# Editing a nanobody against TusB

The starting design was a 118-residue nanobody (VHH) that had no reliably defined position on its target, the bacterial sulfurtransferase complex subunit TusB. All structures and binding outcomes here were computed rather than measured.

Target sequence: MLHTINKSPFGSSSFETSARFLQPGDPILFIEDGVYAVQANNKFSVALTNILKNNQVYALVPDLNARGISEITDGVTSIEYEGFVELVEKHQVNSWL

Starting nanobody: QVQLVESGGGLVQAGGSLRLSCAASGSTIRFLLMGWYRQAPGKQRDFLAVIRDDGRTDYADSVKGRFTISRDNAKNTAYLQMNSLKVEDTAVYYCAAISLSRQMRVYWGQGTQVTVSS

A model of the two together, with the target as the first chain:
């Protein structure tokens, strides 16, 4: 199951809620305003580091660049549109809107 | 359900231009991300360009400045203008549509061959 988050964790509970339903091995992908969750040294960094123990975490590079985010939490994989399409094709998608 | 049909491929000399079209049916492209990819024999599928529903674009470095993606929502069609073609651009070109709905999906066309001769 690929979990996608497109809302900022500062204005939505989508990240917090999705974290409670993650199963080991489920990838999580941050897109649009969701990428604010992966900015280095924010209040979500500890939660994200714990998720990284059992889950792959991705953030979409075009969305990071559009928001001026240059430093992301260690272990998060930044992906381009090629990687985004691969993830969406390989998984059943659950979008946390 | 979105069905995509690419056209405009063919044989072209190096330095030439082609314009690819991606005609969509079954649903409007108005709310979809539209993209172009290519795959040469024995290689992985490469990203080329994407145009978002709001008109913003992004390009792979290998084609930036030479290729231009556009969309015409009234004609339900996306385009890839390819200029300054090189032999290395020889591939099957695929159109993609990405739904941003709760059930996020990628739809692919069947592809159109582009062959660039020296």
């Amino acid at each position: 199951m690929l979990h996608t988050i497109n809302k900022s964790p500062f204005g939505s509970s989508s990240f917090e809620t999705s974290a409670r339903f993650l199963q080991p091995g489920d990838p999580i992908l941050f897109i649009e305003d969701g990428v604010y969750a992966v900015q280095a040294n924010n209040k979500f960094s500890v939660a994200l580091t714990n998720i990284l123990k059992n889950n792959q975490v991705y953030a979409l590079v075009p969305d990071l660049n559009a928001r001026g985010i240059s430093e992301i939490t260690d272990g998060v994989t930044s992906i381009e549109y090629e990687g985004f399409v691969e993830l969406v094709e390989k998984h059943q998608v659950n979008s946390w809107l | 359900q979105v069905q995509l049909v690419e056209s405009g491929g063919g044989l072209v000399q190096a330095g030439g231009s082609l314009r690819l079209s991606c005609a969509a049916s079954g649903s409007t492209i108005r709310f979809l991300l539209m993209g172009w990819y290519r795959q040469a024999p024995g290689k992985q599928r490469d990203f080329l360009a994407v145009i978002r529903d709001d008109g913003r674009t992004d390009y792979a470095d290998s084609v930036k400045g030479r290729f231009t993606i556009s969309r015409d929502n009234a004609k339900n069609t996306a385009y890839l203008q390819m200029n300054s073609l090189k032999v290395e651009d020889t591939a099957v070109y695929y159109c993609a549509a990405i739904s941003l709905s709760r059930q996020m999906r990628v739809y692919w066309g069947q592809g159109t061959q582009v062959t660039v001769s020296s």

Numbering runs sequentially along each chain and follows no antibody scheme. Each candidate was made from, and compared with, the best design so far, called the template.

## Candidate 1

The edit pair p.Arg52Ser/p.Ser101Gly was expected to weaken the complex. It removed a positive charge from CDR2 and a hydroxyl from CDR3. Neither design could be placed reliably, so no contact explained the difference, and the starting design remained the template.

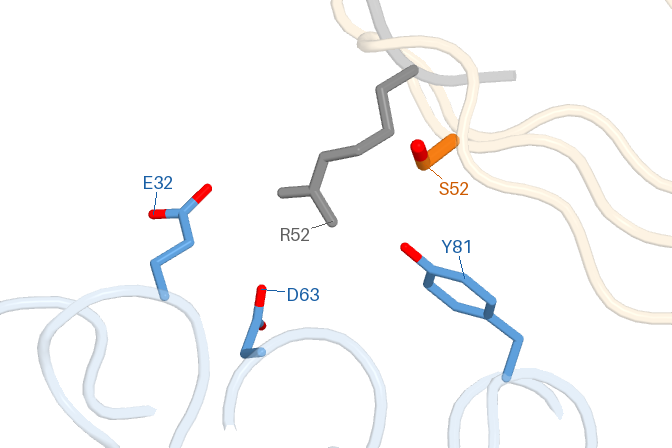
The p.Arg52Ser edit, old side chain gray and new orange, with target Glu32, Asp63 and Tyr81 in blue. These views use one predicted model apiece and draw its polar contacts as dashes; some don't hold up in repeat predictions, and the text doesn't count them.

## Candidate 2

With p.Arg52Lys/p.Val106Leu, predicted affinity rose. A defined pose emerged, with binder Lys52 in CDR2 forming a salt bridge to target Glu32, and Leu106 in CDR3 resting against target Val85 and Glu89. Both charge pairing and nonpolar packing could have helped, and the pair entered the template together.

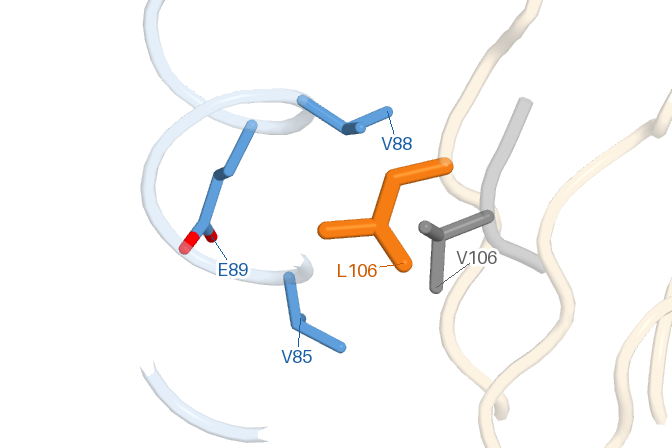
The p.Val106Leu edit with target Val85, Val88 and Glu89.

## Candidate 3

Variant p.Ile98Tyr was predicted to be strongly affinity-lowering. In CDR3, Ile98 had nestled against Phe84, Val85 and Val88 on a target helix. With tyrosine the pose became uncertain, perhaps because this hydrophobic patch could not accommodate a larger, hydroxyl-tipped ring. Isoleucine stayed.

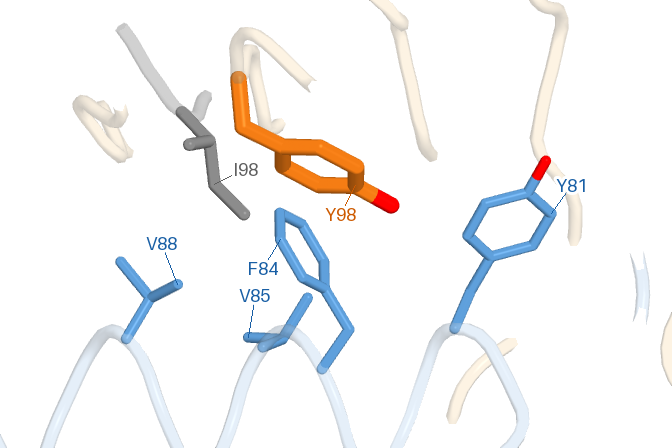
The p.Ile98Tyr edit with target Tyr81, Phe84, Val85 and Val88.

## Candidate 4

Once p.Leu100Arg/p.Ser101Gly was introduced, the modelled nanobody bound more tightly, and it became the template. In CDR3, Leu100 had lacked a consistent partner, whereas Arg100 made a salt bridge to target Glu32. Binder Ser101 had only grazed target Ser95, while Gly101 hydrogen-bonded to it through the backbone. Either edit might have supplied the gain.

Elsewhere, binder Asp58 moved away from target Glu80, a like charge, and hydrogen-bonded to target Tyr81. The binder's Phe47 gained a backbone hydrogen bond to target Glu82, although its Asp46 also approached that acid. Binder Leu33 and Leu106 lost their packing against target Tyr81 and Val85, respectively.

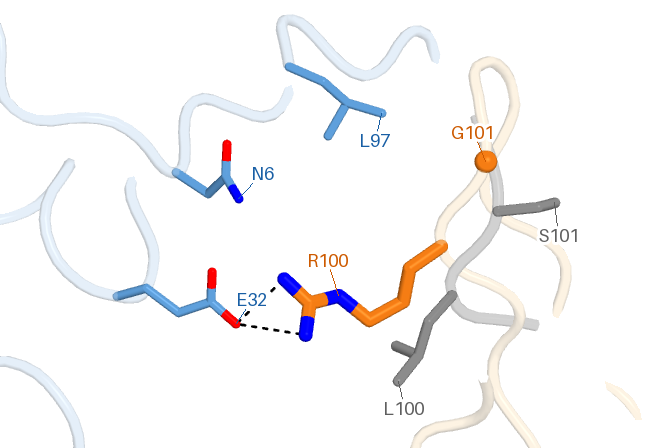
The p.Leu100Arg/p.Ser101Gly edits with target Asn6, Glu32 and Leu97.

## Candidate 5

According to the prediction, p.Asp58Asn made the nanobody worse at holding TusB. This CDR2 residue still lay against target Tyr81 but lost its hydrogen bond to it, plausibly because an amide is a weaker acceptor than a carboxylate. The template kept aspartate.

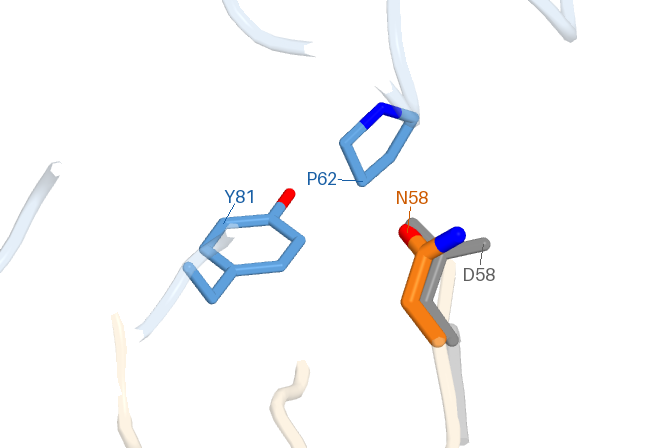
The p.Asp58Asn edit with target Pro62 and Tyr81.

## Candidate 6

The combination p.Arg100Ser/p.Leu106Phe was expected to weaken the complex greatly, and was dropped. Serine could not reproduce binder Arg100's salt bridge to target Glu32, and a bulky ring replaced the leucine lying against target Glu89. No dependable pose remained, and either edit could have been responsible.

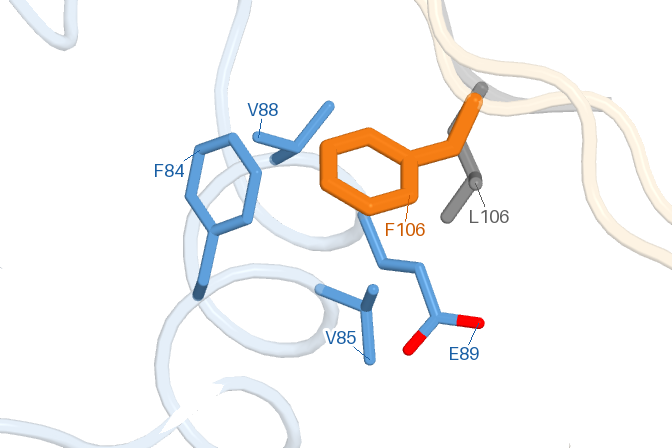
The p.Leu106Phe edit, overlaid on the earlier design's pose, with target Phe84, Val85, Val88 and Glu89.

## Candidate 7

With p.Leu106Ile, computed affinity fell. The side chain shifted its packing from target Glu89 to Val85 and Val88, while binder Asp58 lost its hydrogen bond to target Tyr81. Branching at the beta carbon, next to the backbone, may have altered how the nanobody sat. Leucine was retained.

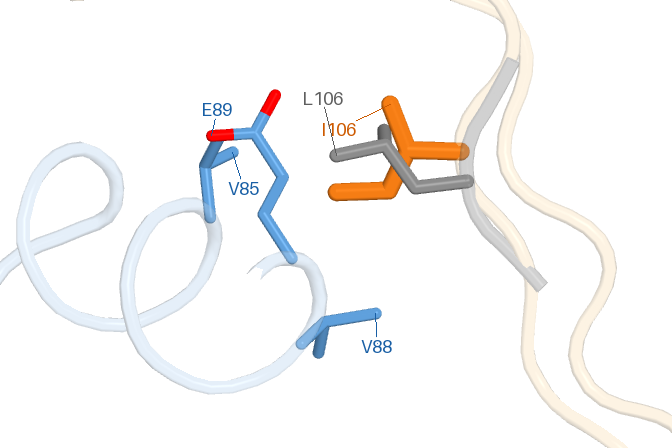
The p.Leu106Ile edit with target Val85, Val88 and Glu89.

## Candidate 8

Variant p.Arg102Ser/p.Gln103Val was predicted to be affinity-lowering and was set aside. In CDR3, Arg102 had shared a backbone-to-backbone hydrogen bond with target Ser95, and Gln103 had brushed target Val93. The variant could not be placed with confidence. Since that bond involved no side chain, an indirect effect on loop shape was possible.

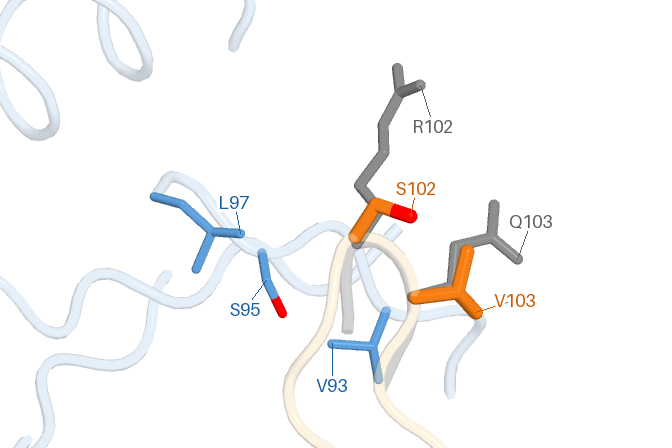
The p.Arg102Ser/p.Gln103Val edits with target Val93, Ser95 and Leu97.

## Candidate 9

Once p.Leu106His was introduced, the modelled nanobody bound far more loosely. A polar ring replaced the leucine against target Glu89, and the pose was no longer defined. Either shape or polarity might have suited the helix poorly. The template stood.

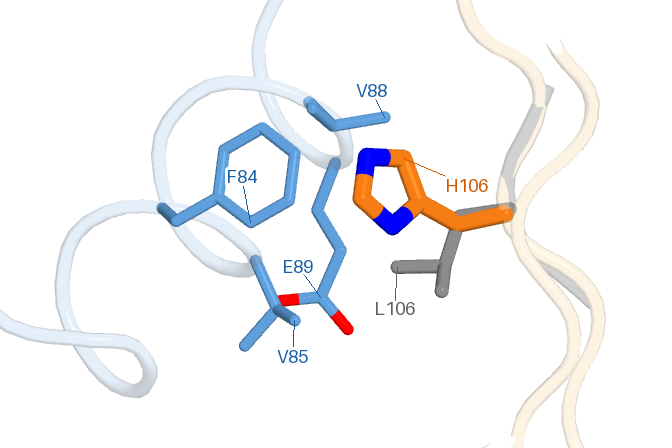
The p.Leu106His edit, overlaid on the earlier design's pose, with target Phe84, Val85, Val88 and Glu89.

## Candidate 10

According to the prediction, p.Leu106Phe alone made the nanobody much worse at holding TusB. The pose became unreliable even with binder Arg100 present. As phenylalanine is nonpolar, this suggested that ring bulk was enough to spoil the fit beside target Glu89. Leucine again stayed.

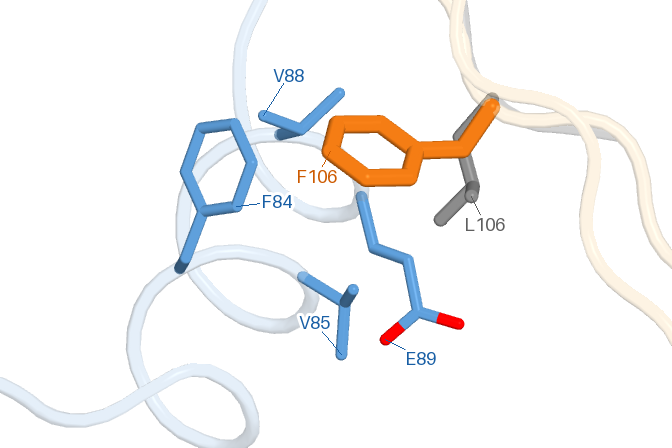
The p.Leu106Phe edit, overlaid on the earlier design's pose, with target Phe84, Val85, Val88 and Glu89.

## Candidate 11

The edit p.Leu106Ala was expected to leave the complex about as strong, and the template was unchanged. Alanine still touched target Glu89 and also met Val88. Binder Leu33 and Ile98 gained packing against target Phe84 and Val85, respectively, while binder Tyr37 moved from target Val85 to Glu82.

Binder Arg45 lost its salt bridge to target Glu89, but binder Asp46 escaped the like charge of target Glu82. The interface seemingly resettled around the small side chain, with gains offsetting losses.

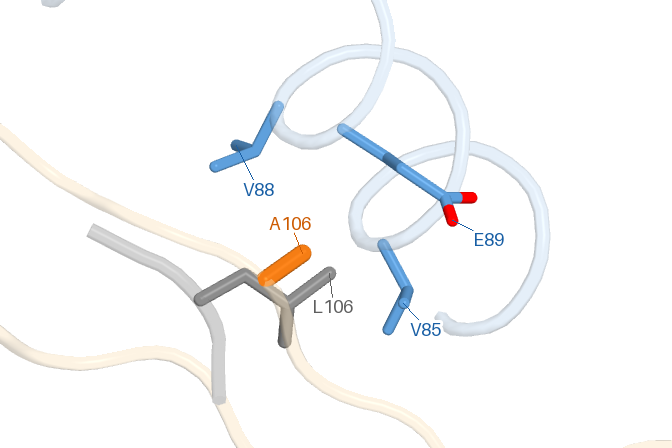
The p.Leu106Ala edit with target Val85, Val88 and Glu89.

## Candidate 12

With p.Ile98Arg/p.Arg102Tyr, predicted affinity fell sharply, and neither edit was kept. Binder Ile98 had leaned on target Phe84, and binder Arg102 had paired backbones with target Ser95; now no clear pose emerged. Putting a charge on the hydrophobic patch was a plausible cost, though inseparable from the tyrosine's effect.

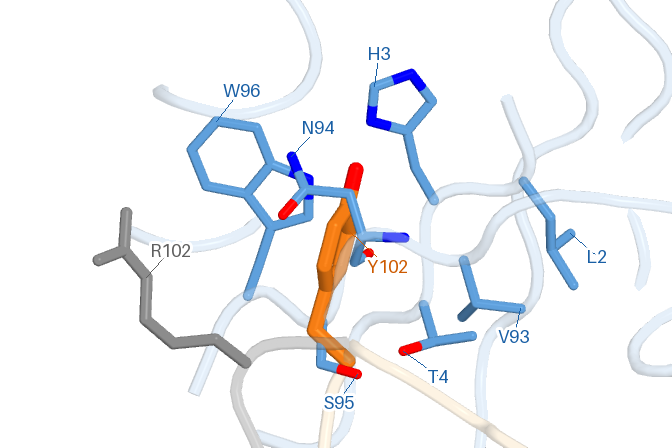
The p.Arg102Tyr edit, overlaid on the earlier design's pose, with target Leu2 to Thr4 and Val93 to Trp96.

## Candidate 13

Variant p.Arg30Ser was predicted to be strongly affinity-enhancing and became the template. Neither residue at this CDR1 position made lasting contact with TusB, so the effect was presumably indirect.

Binder Leu32, Leu33 and Lys52 gained packing against target Phe84, Tyr81 and Glu32, respectively. Binder Asp46 left the like charge of target Glu82, while binder Phe47 gave up its packing against target Tyr81 and its backbone hydrogen bond to Glu82. The contacts did not reveal why serine prompted this shift.

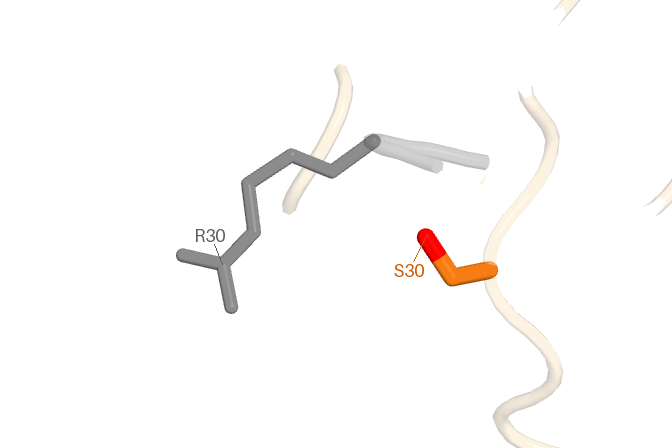
The p.Arg30Ser edit, with the old binder overlaid on the new pose and no target residue near enough to draw.

## Candidate 14

Once p.Gly101Asp was introduced, the modelled nanobody bound more tightly, and aspartate joined the template. Glycine's backbone hydrogen bond to target Ser95 gave way to glancing contacts with target Ser95 and Leu97. That exchange did not account for the improvement.

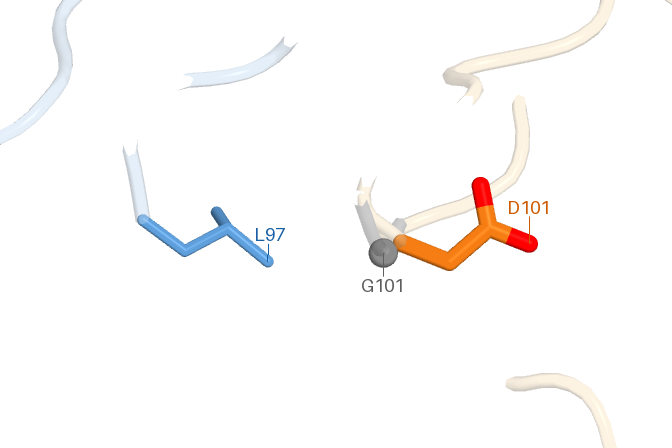
The p.Gly101Asp edit with target Leu97.

## Candidate 15

According to the prediction, p.Leu106Thr made the nanobody far worse at holding TusB, so it was discarded. In this template, leucine lay against target Val85 and Glu89; with threonine, the placement became uncertain. Threonine is beta-branched like isoleucine and adds a hydroxyl, a combination probably ill suited to nonpolar packing here.

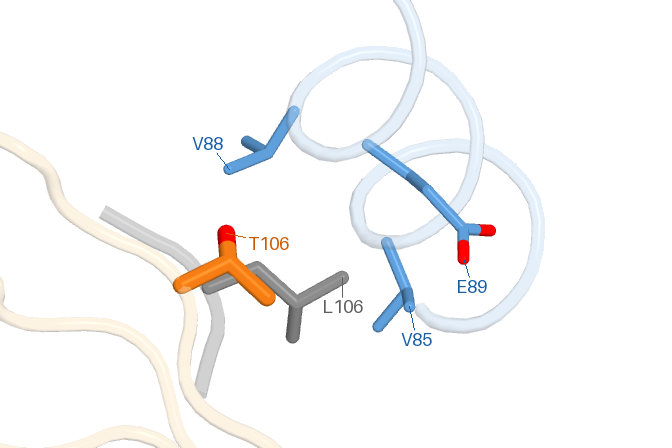
The p.Leu106Thr edit, overlaid on the earlier design's pose, with target Val85, Val88 and Glu89.

## Candidate 16

The pair p.Asp53Ala/p.Asp101Ser was expected to weaken the complex severely, and both aspartates stayed. In CDR2, Asp53 had sat near the like charge of target Glu32, while alanine found no regular partner. Binder Ser101 skimmed target Ser95 and Leu97, as aspartate had.

Binder Lys52 lost its packing against target Glu32 and gained a salt bridge to target Asp63, and binder Met104 reached target Val88. These mostly benign-looking changes left the large loss unexplained.

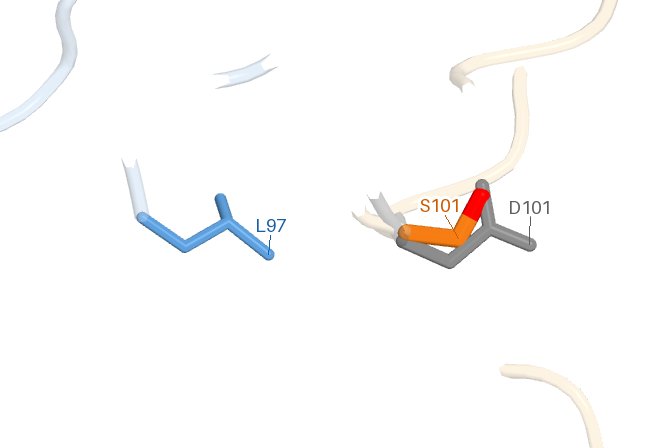
The p.Asp101Ser edit with target Leu97.

## Candidate 17

With p.Leu33Phe/p.Arg100Lys, computed affinity dropped steeply, leaving the template in place. In CDR1, Phe33 kept leucine's contact with target Tyr81 and added Phe84. Binder Lys100, though still positive, did not maintain the salt bridge to target Glu32.

Binder Trp108 also lost its hydrogen bond to target Glu89, while binder Arg102 gained a backbone hydrogen bond to target Ser95. Arginine's reach and forked tip may have mattered, but neither edit was tested alone.

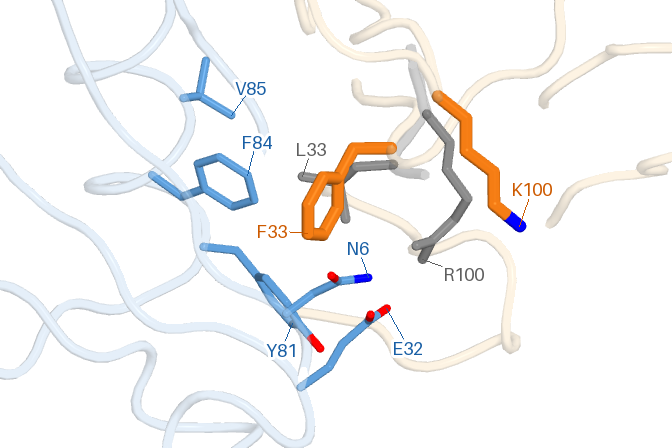
The p.Leu33Phe/p.Arg100Lys edits with target Asn6, Glu32, Tyr81, Phe84 and Val85.

## Candidate 18

Variant p.Leu33Gly/p.Asp58Glu was predicted to be strongly affinity-lowering and was not carried forward. Both original residues had rested against target Tyr81, with binder Asp58 also near target Glu80. The variant had no trustworthy pose, perhaps because glycine removed packing, because the longer acid fitted poorly beside a like charge, or both.

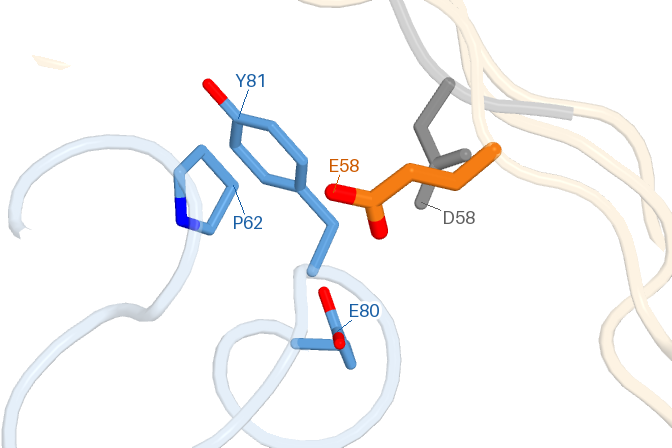
The p.Asp58Glu edit with target Pro62, Glu80 and Tyr81.

## The final design

Candidate 14 was the best overall, differing from the start by p.Arg30Ser/p.Arg52Lys/p.Leu100Arg/p.Ser101Asp/p.Val106Leu. It was predicted to bind far better than the starting design, through a confidently modelled interface.

Final nanobody: QVQLVESGGGLVQAGGSLRLSCAASGSTISFLLMGWYRQAPGKQRDFLAVIKDDGRTDYADSVKGRFTISRDNAKNTAYLQMNSLKVEDTAVYYCAAISRDRQMRLYWGQGTQVTVSS

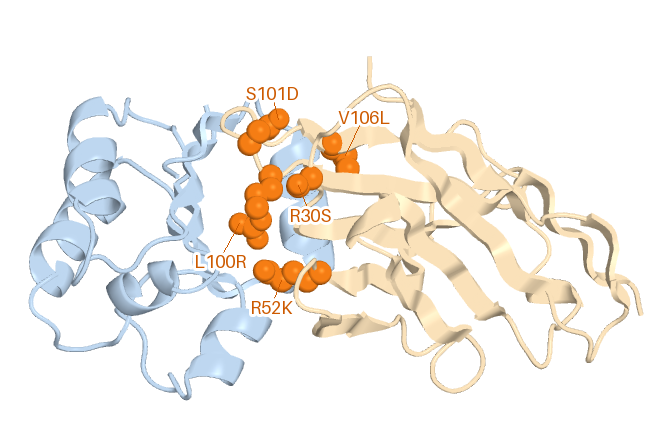
The whole final complex, with the target pale blue, the binder pale orange and side chains differing from the start as orange spheres.

## What TusB wants from a binder

The predictions favored nonpolar coverage of the target's helical Tyr81, Phe84, Val85 and Val88, supplied by binder Leu32, Leu33, Val50, Ile98, Met104 and Leu106. Binder position 98 did best with isoleucine. Position 106 accepted leucine or alanine, while rings and beta-branched residues fared worse.

Around that patch, they favored positive binder residues, Lys52 and Arg100, facing target Glu32, and aspartate over asparagine at binder position 58 beside target Tyr81. The final model also paired binder Arg56 with target Asp63, framework Arg45 and Trp108 with target Glu89, and the backbones of binder Arg102 and target Ser95. At the binder's margins, Ser30 and Asp101 were preferred despite little or no direct contact.

The predictions argued against tyrosine at binder position 98 and, less conclusively because the edits came in pairs, against putting a charge there, replacing binder Leu33, Arg100 or Arg102, or removing binder Asp53 merely because it sat near another acid.